# Designing a nanobody against a minor tail protein

The target is a minor tail protein, or possibly one domain of it.

Target sequence: MSRRLPASDPRVVGGTYFSGYWRMEYVVLEMDTVGDLTWFTVGWQDDRITTHCTAWDPRRDRVISQPSP

Starting nanobody, numbered sequentially along the chain: QVQLQESGGGLVQAGGSLRLSCAASGSVSSIALSGWYRQAPGKEREFVAAISSRGSIAYADSVKGRFTISRDNAKNTVYLQMNSLKPEDTAVYYCAVVLKSDLGLFYWGQGTQVTVSS

All structures and binding effects described here are predicted by computation, and none is a laboratory measurement.

## 1. S56->D

In the starting design, the first parent, binder S56 in CDR2 lies against target R48 and I49 and hydrogen-bonds to the I49 backbone. Replacing it with aspartate increases predicted affinity, and this variant becomes the parent.

D56 keeps both interactions with I49 but loses the R48 contact, while binder S52 stops resting against target D47. These changes do not explain the gain, though a negative charge near R48 may help at a distance.

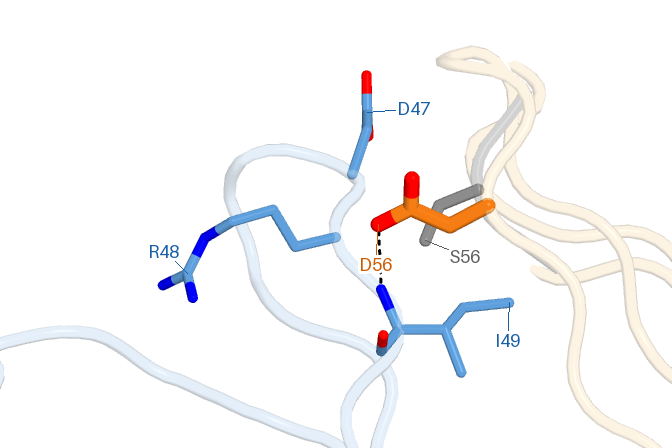
S56->D beside target D47, R48 and I49, with the old side chain gray, the new one orange and target residues blue. These views use one predicted model apiece and draw its polar contacts as dashes; the text goes by what most predictions agree on, which may be fewer bonds.

## 2. L103->I

Binder L103 in CDR3 rests on target strand residues Y26 and V27 and loop residue Q45. With isoleucine here, predicted affinity decreases, so the parent stays.

I103 keeps Y26 and V27 and reaches target T16 and E25, but leaves Q45. The two side chains are isomers, so shape is the likely cause: branching next to the backbone may suit this surface less well.

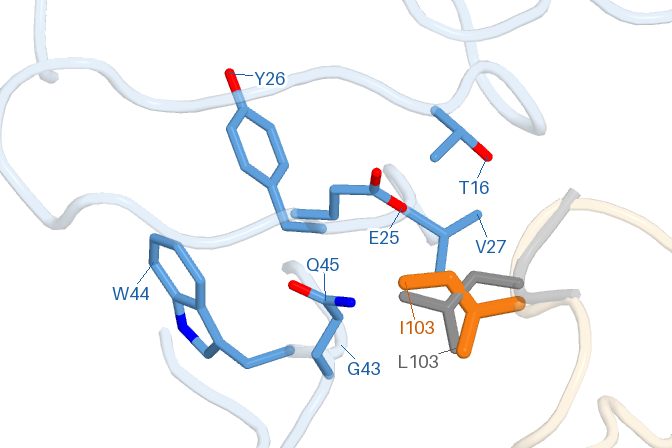
L103->I with target T16, E25, Y26, V27 and Q45.

## 3. L103->I and F106->R

The same isoleucine replacement is paired with arginine at binder F106, a CDR3 residue whose ring covers target G14 and V27. Predicted affinity decreases, and neither is kept.

This time I103 retains the leucine's partners and adds contact with target T16, including a backbone hydrogen bond. R106 only grazes target S65, while binder V98 and L105 take up V27 and G14. Arginine is plausibly a poor cover for that nonpolar patch, but I103 is unfavorable even without it.

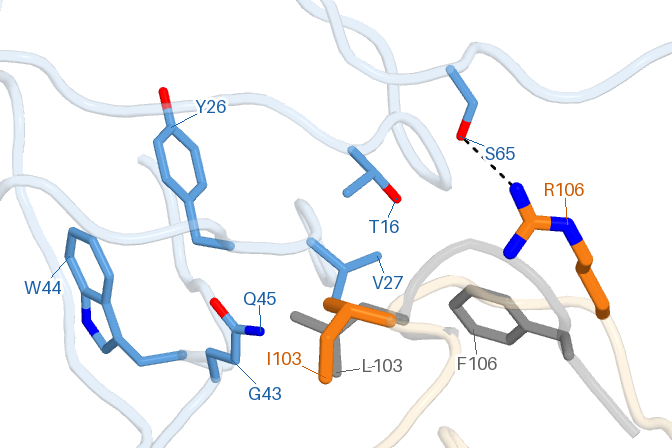
L103->I and F106->R with target T16, Y26, V27, Q45 and S65.

## 4. G104->S

Binder G104 in CDR3 makes only glancing contact with target G14, T16 and S65. Serine in its place brings a large decrease in predicted affinity, and the glycine stays.

S104 forms a backbone hydrogen bond to T16, so the contacts do not account for the loss. Glycine can adopt backbone angles that strain other residues, and the loop may depend on that freedom.

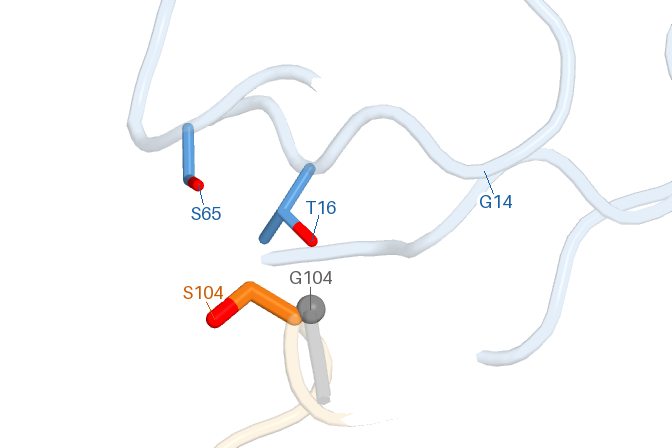
G104->S with target G14, T16 and S65.

## 5. L33->V and F106->Y

Binder L33 in CDR1 sits against target L29, G43 and I49, and binder F106 covers target G14 and V27. When they become valine and tyrosine, predicted affinity decreases sharply. The parent stands.

The shorter V33 no longer reaches G43. Y106 keeps the same partners, and binder K100 gains contact with target D47. Either looser packing at 33 or a hydroxyl in nonpolar surroundings at 106 could be responsible.

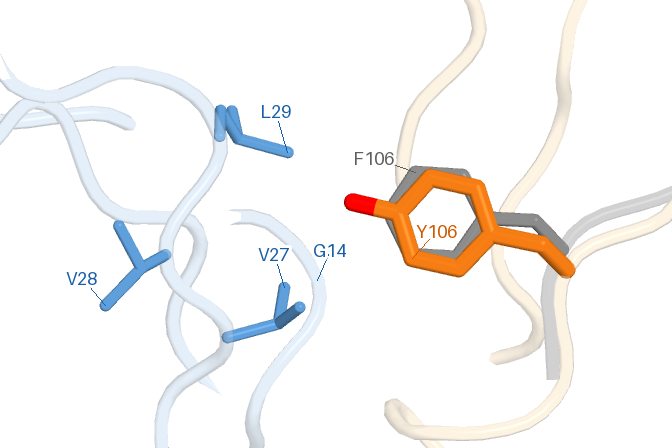
F106->Y with target G14, V27, V28 and L29.

## 6. D102->N and L105->V

Neither of these binder CDR3 residues touches the target consistently. The pair of replacements increases predicted affinity, and both join D56 in the new parent.

N102 and V105 make no lasting contact either, so the effect is presumably indirect. Removing a negative charge could help near the target's acidic residues, or the loop could settle into a better shape. Neither replacement can be credited alone.

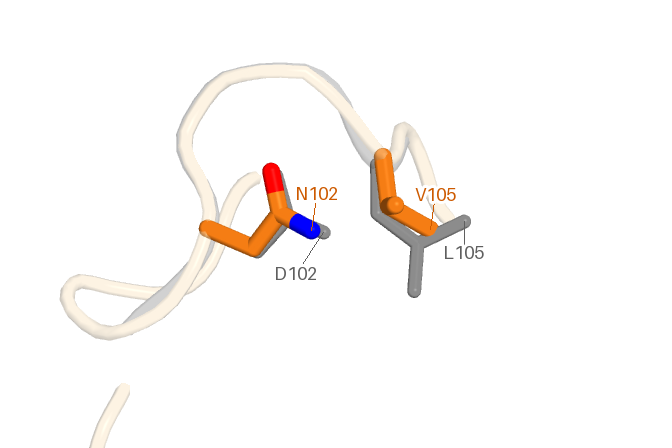
D102->N and L105->V, with no target residue close enough to be drawn.

## 7. A32->R and R54->W

Binder A32 in CDR1 just brushes target D47. Binder R54 in CDR2 hydrogen-bonds to the backbone of target D46 and lies along D47 and R48, close to the latter's like charge. For this variant, predicted affinity decreases, and the parent is retained.

R32 forms a salt bridge with D47, touches target Q45 and hydrogen-bonds to its backbone. W54 still meets D47 and R48, and binder D56 gains a salt bridge to R48. However, the bond to D46 disappears, as does the contact of binder L33 with target G43. Those losses may outweigh the new charge pairs.

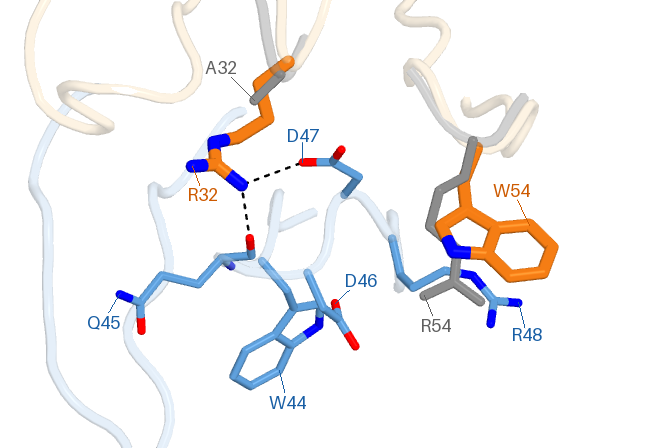
A32->R and R54->W with target Q45, D46, D47 and R48.

## 8. S52->A and R54->F

Binder S52 in CDR2 hydrogen-bonds to the backbone of target D47 and touches I49, while binder R54 engages target D46, D47 and R48. Alanine and phenylalanine at these positions decrease predicted affinity and are dropped.

A52 keeps only I49, and F54 only D47. The salt bridge between binder D56 and target R48 appears again, but neither new side chain can hydrogen-bond. Leaving the target backbone without these partners is a likely cost, though its division between the replacements is unknown.

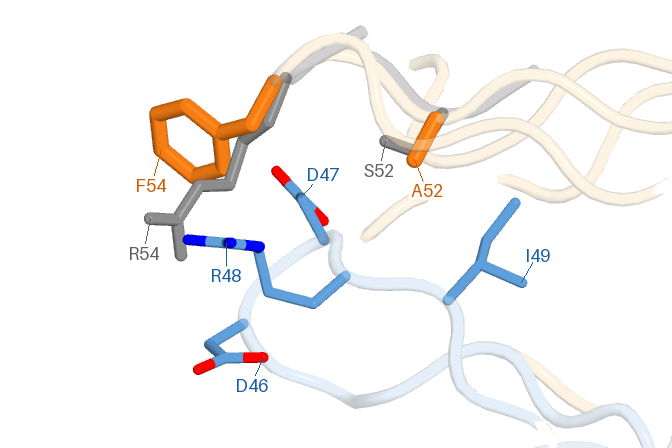
S52->A and R54->F with target D46, D47, R48 and I49.

## 9. A50->S and S52->F

Binder A50 in CDR2 barely reaches target L29 and I49, and binder S52 holds the target D47 backbone. The variant shows a large decrease in predicted affinity, leaving the parent in place.

The prediction finds no reliable binding arrangement, so new contacts cannot be described. A phenyl ring may be too large for the serine's space, and a hydroxyl at 50 may suit its nonpolar neighbors poorly.

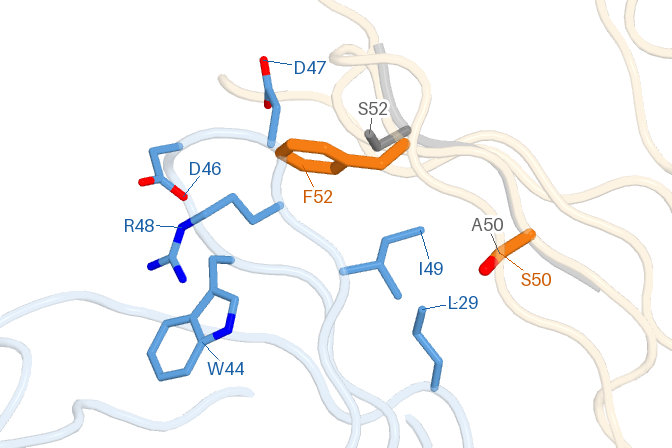
A50->S and S52->F laid onto the parent's pose, with target L29, D47, R48 and I49.

## 10. V28->I

Binder V28 in CDR1 has no persistent contact with the target. Predicted affinity is essentially unchanged with isoleucine, and the parent keeps valine.

I28 also stays clear of the target, which probably explains why the extra carbon matters so little.

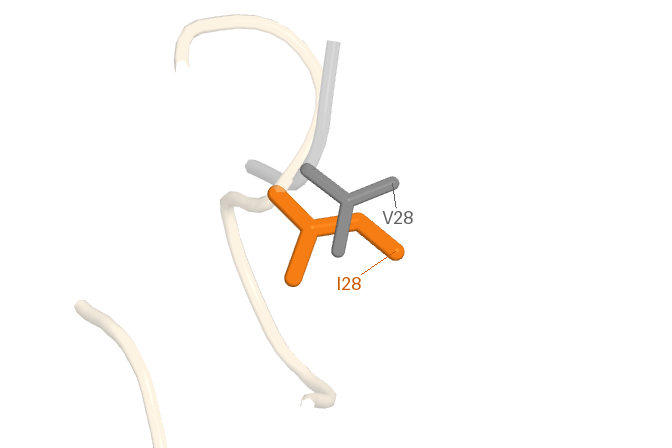
V28->I, with no target residue near enough to be drawn.

## 11. S52->M

Here methionine alone replaces binder S52, which bonds to the target D47 backbone and touches I49. Predicted affinity decreases steeply, so serine remains.

M52 contacts target G43, D47 and I49 but lacks the hydrogen bond. Binder L33 loses G43 and I49, suggesting that methionine intrudes on its space. Farther off, binder A58 gains I49, and binder L103 loses target Y26 while making a backbone hydrogen bond to T16. Position 52 appears to need a small hydrogen-bonding side chain.

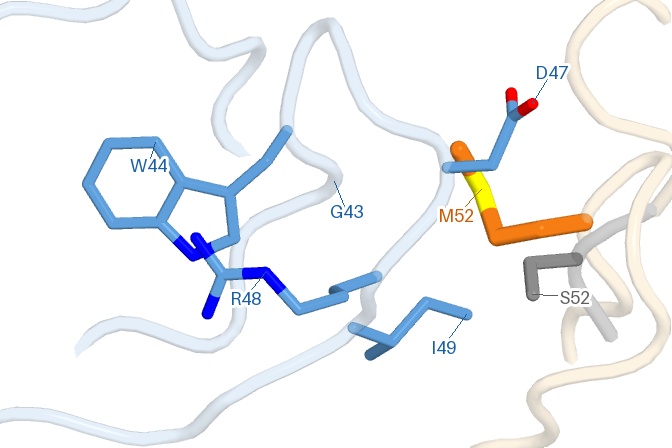
S52->M with target G43, W44, D47, R48 and I49.

## 12. D56->S and L103->Y

In the parent, binder D56 touches target R48 and I49 and bonds to the I49 backbone, while binder L103 spans target E25, Y26, V27 and Q45. Restoring serine and introducing tyrosine produces a large decrease in predicted affinity. Both are discarded.

S56 makes the same contacts as D56. Y103 keeps Y26 and V27, trades E25 and Q45 for target G43 and W44, hydrogen-bonds to their backbones, and bonds through its own backbone to target T16. Binder L33 loses target L29. The reversal undoes an earlier gain, and the bulky ring may add to the cost by shifting the binder.

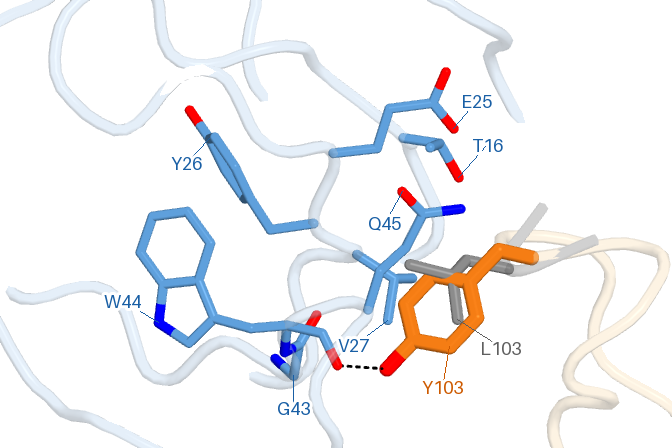
L103->Y with target T16, E25, Y26, V27, G43, W44 and Q45.

## 13. D56->N and F106->R

Asparagine removes the charge of binder D56, beside target R48 and I49, and arginine replaces the binder F106 ring over target G14 and V27. Predicted affinity decreases greatly, and the parent carries on.

No trustworthy model of the complex emerges. The result fits a preference for negative charge at 56 and a nonpolar ring at 106, without establishing either separately.

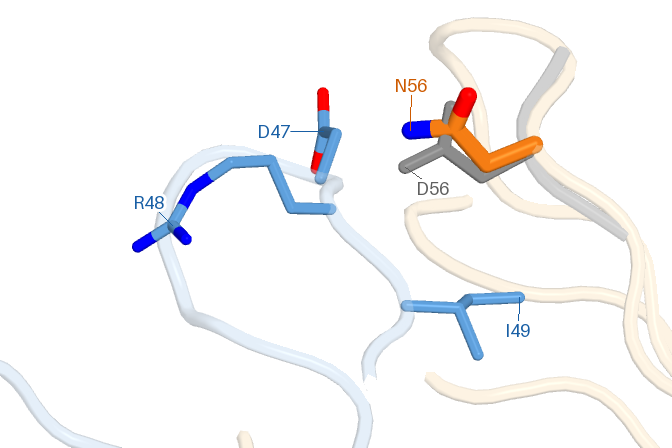
D56->N laid onto the parent's pose, with target D47, R48 and I49.

## 14. A32->K

Lysine replaces binder A32, which lightly touches target D47. The decrease in predicted affinity is large, and the replacement is not kept.

K32 forms a salt bridge with D47, rests on target Q45 and hydrogen-bonds to the backbones of W44 and Q45. Binder G104 gains a backbone bond to target T16. Yet binder L33 loses target G43, and binder L103 loses target Y26 and V27. As with arginine, a long cation here seems to gain polar contacts at the expense of packing elsewhere.

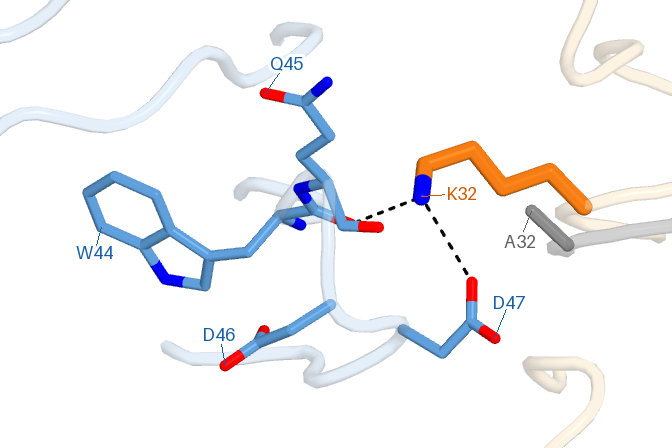
A32->K with target W44, Q45, D46 and D47.

## 15. A32->L and A50->M

Both binder alanines make only faint contact, A32 with target D47 and A50 with target L29 and I49. With leucine and methionine, predicted affinity increases, and this variant becomes the parent.

L32 now lies against D47, and M50 fits against L29 and I49. Binder S53 gains a backbone hydrogen bond to D47, while binder R54 loses both its bond to target D46 and its like-charge approach to R48. The larger nonpolar side chains probably fill space the alanines leave empty, though their individual contributions are unresolved.

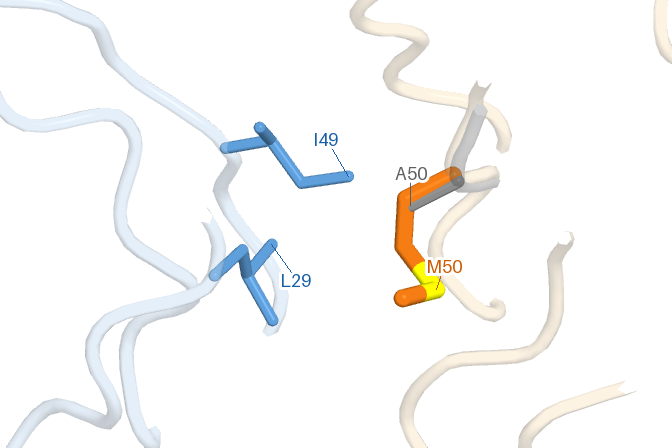
A50->M with target L29 and I49.

## 16. S52->R and L103->I

Binder S52 now touches target D47 and I49 and still bonds to the D47 backbone. Binder L103 meets target E25, Y26 and Q45. Arginine and isoleucine together decrease predicted affinity markedly, so the parent is unchanged.

The binder cannot be placed on the target with confidence. Isoleucine is already unfavorable alone in an earlier parent, and arginine probably crowds position 52, as methionine seems to.

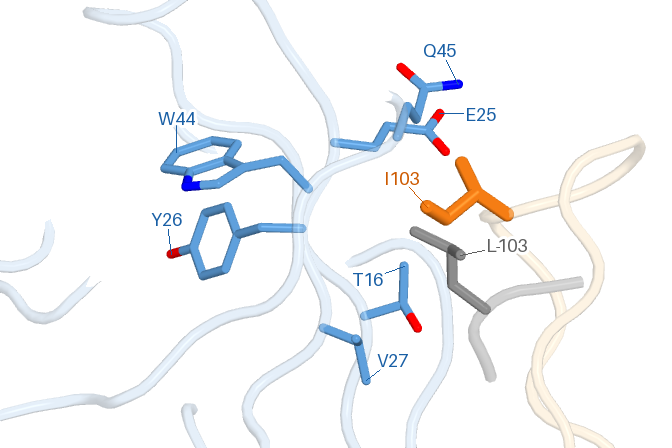
L103->I with target T16, E25, Y26, V27 and Q45.

## 17. G104->R

Arginine replaces binder G104, which skims target G14, T16 and S65. Predicted affinity decreases, and glycine is retained.

R104 contacts target T16, I64 and S65 and forms a salt bridge with E25. Binder K100 pairs with target D47, and binder L103 makes a backbone bond to T16. Meanwhile binder L33 loses target L29, and binder S53 loses its backbone bond to D47. Together with the serine result, this suggests that a side chain here disturbs the loop's fit in a way that new contacts do not repay.

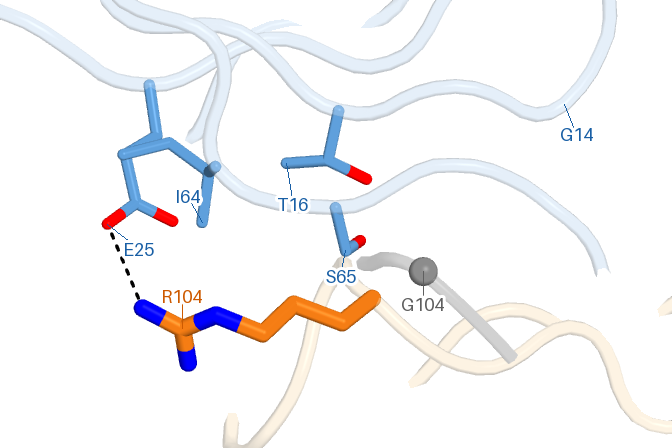
G104->R with target G14, T16, E25, I64 and S65.

## 18. L32->F and F106->Q

Binder L32 rests against target D47, and binder F106 covers target G14, V27 and L29. Changing them to phenylalanine and glutamine gives a large decrease in predicted affinity. Neither is carried forward.

The modelled placement is too uncertain to read contacts from. Glutamine may cover the nonpolar patch poorly, or phenylalanine may be too bulky at 32.

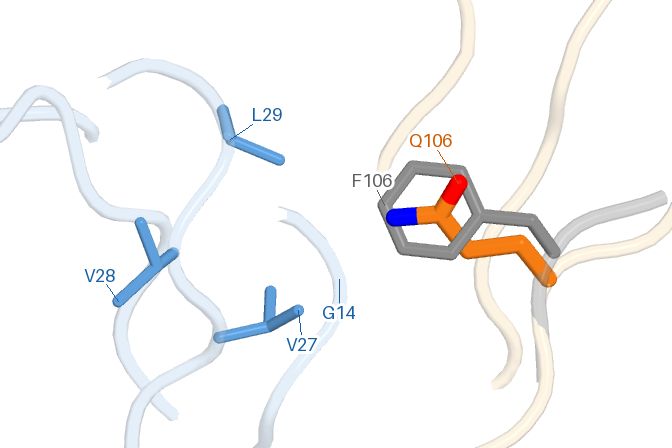
F106->Q with target G14, V27, V28 and L29.

## The best design and what the target favors

The best design is variant 15, carrying A32->L, A50->M, S56->D, D102->N and L105->V. Its predicted affinity is far higher than the starting design's, and its interface is modelled with confidence.

Final sequence: QVQLQESGGGLVQAGGSLRLSCAASGSVSSILLSGWYRQAPGKEREFVAMISSRGDIAYADSVKGRFTISRDNAKNTVYLQMNSLKPEDTAVYYCAVVLKSNLGVFYWGQGTQVTVSS

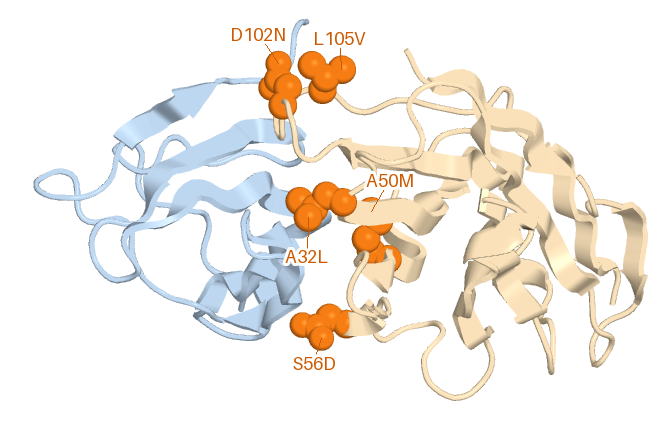
The whole final complex, with the target pale blue, the binder pale orange and side chains that differ from the start as orange spheres.

The predictions favor nonpolar side chains over the target's strands: binder L33 and M50 against target L29 and I49, binder F106 over target G14, V27 and L29, and binder L103 against target E25, Y26 and Q45. In the binder's framework, Y37 bonds to the target L29 backbone and F47 touches target L29 and E30, though neither is varied here.

Along target D47 to I49, the predictions favor hydrogen-bonding partners: a small serine at binder 52, supported by S53 and R54, and aspartate at 56. Leucine at binder 32 is favored together with M50, and binder N102 and V105 help as a pair without steady target contact.

The predictions argue against bulk at binder 52, long cations at 32, isoleucine or tyrosine at 103, and replacing G104. Every variant that changes F106 also fares worse, though always alongside another replacement. Above all, they favor preserving the existing fit, since added salt bridges and hydrogen bonds repeatedly fail to raise predicted affinity when nonpolar packing is lost.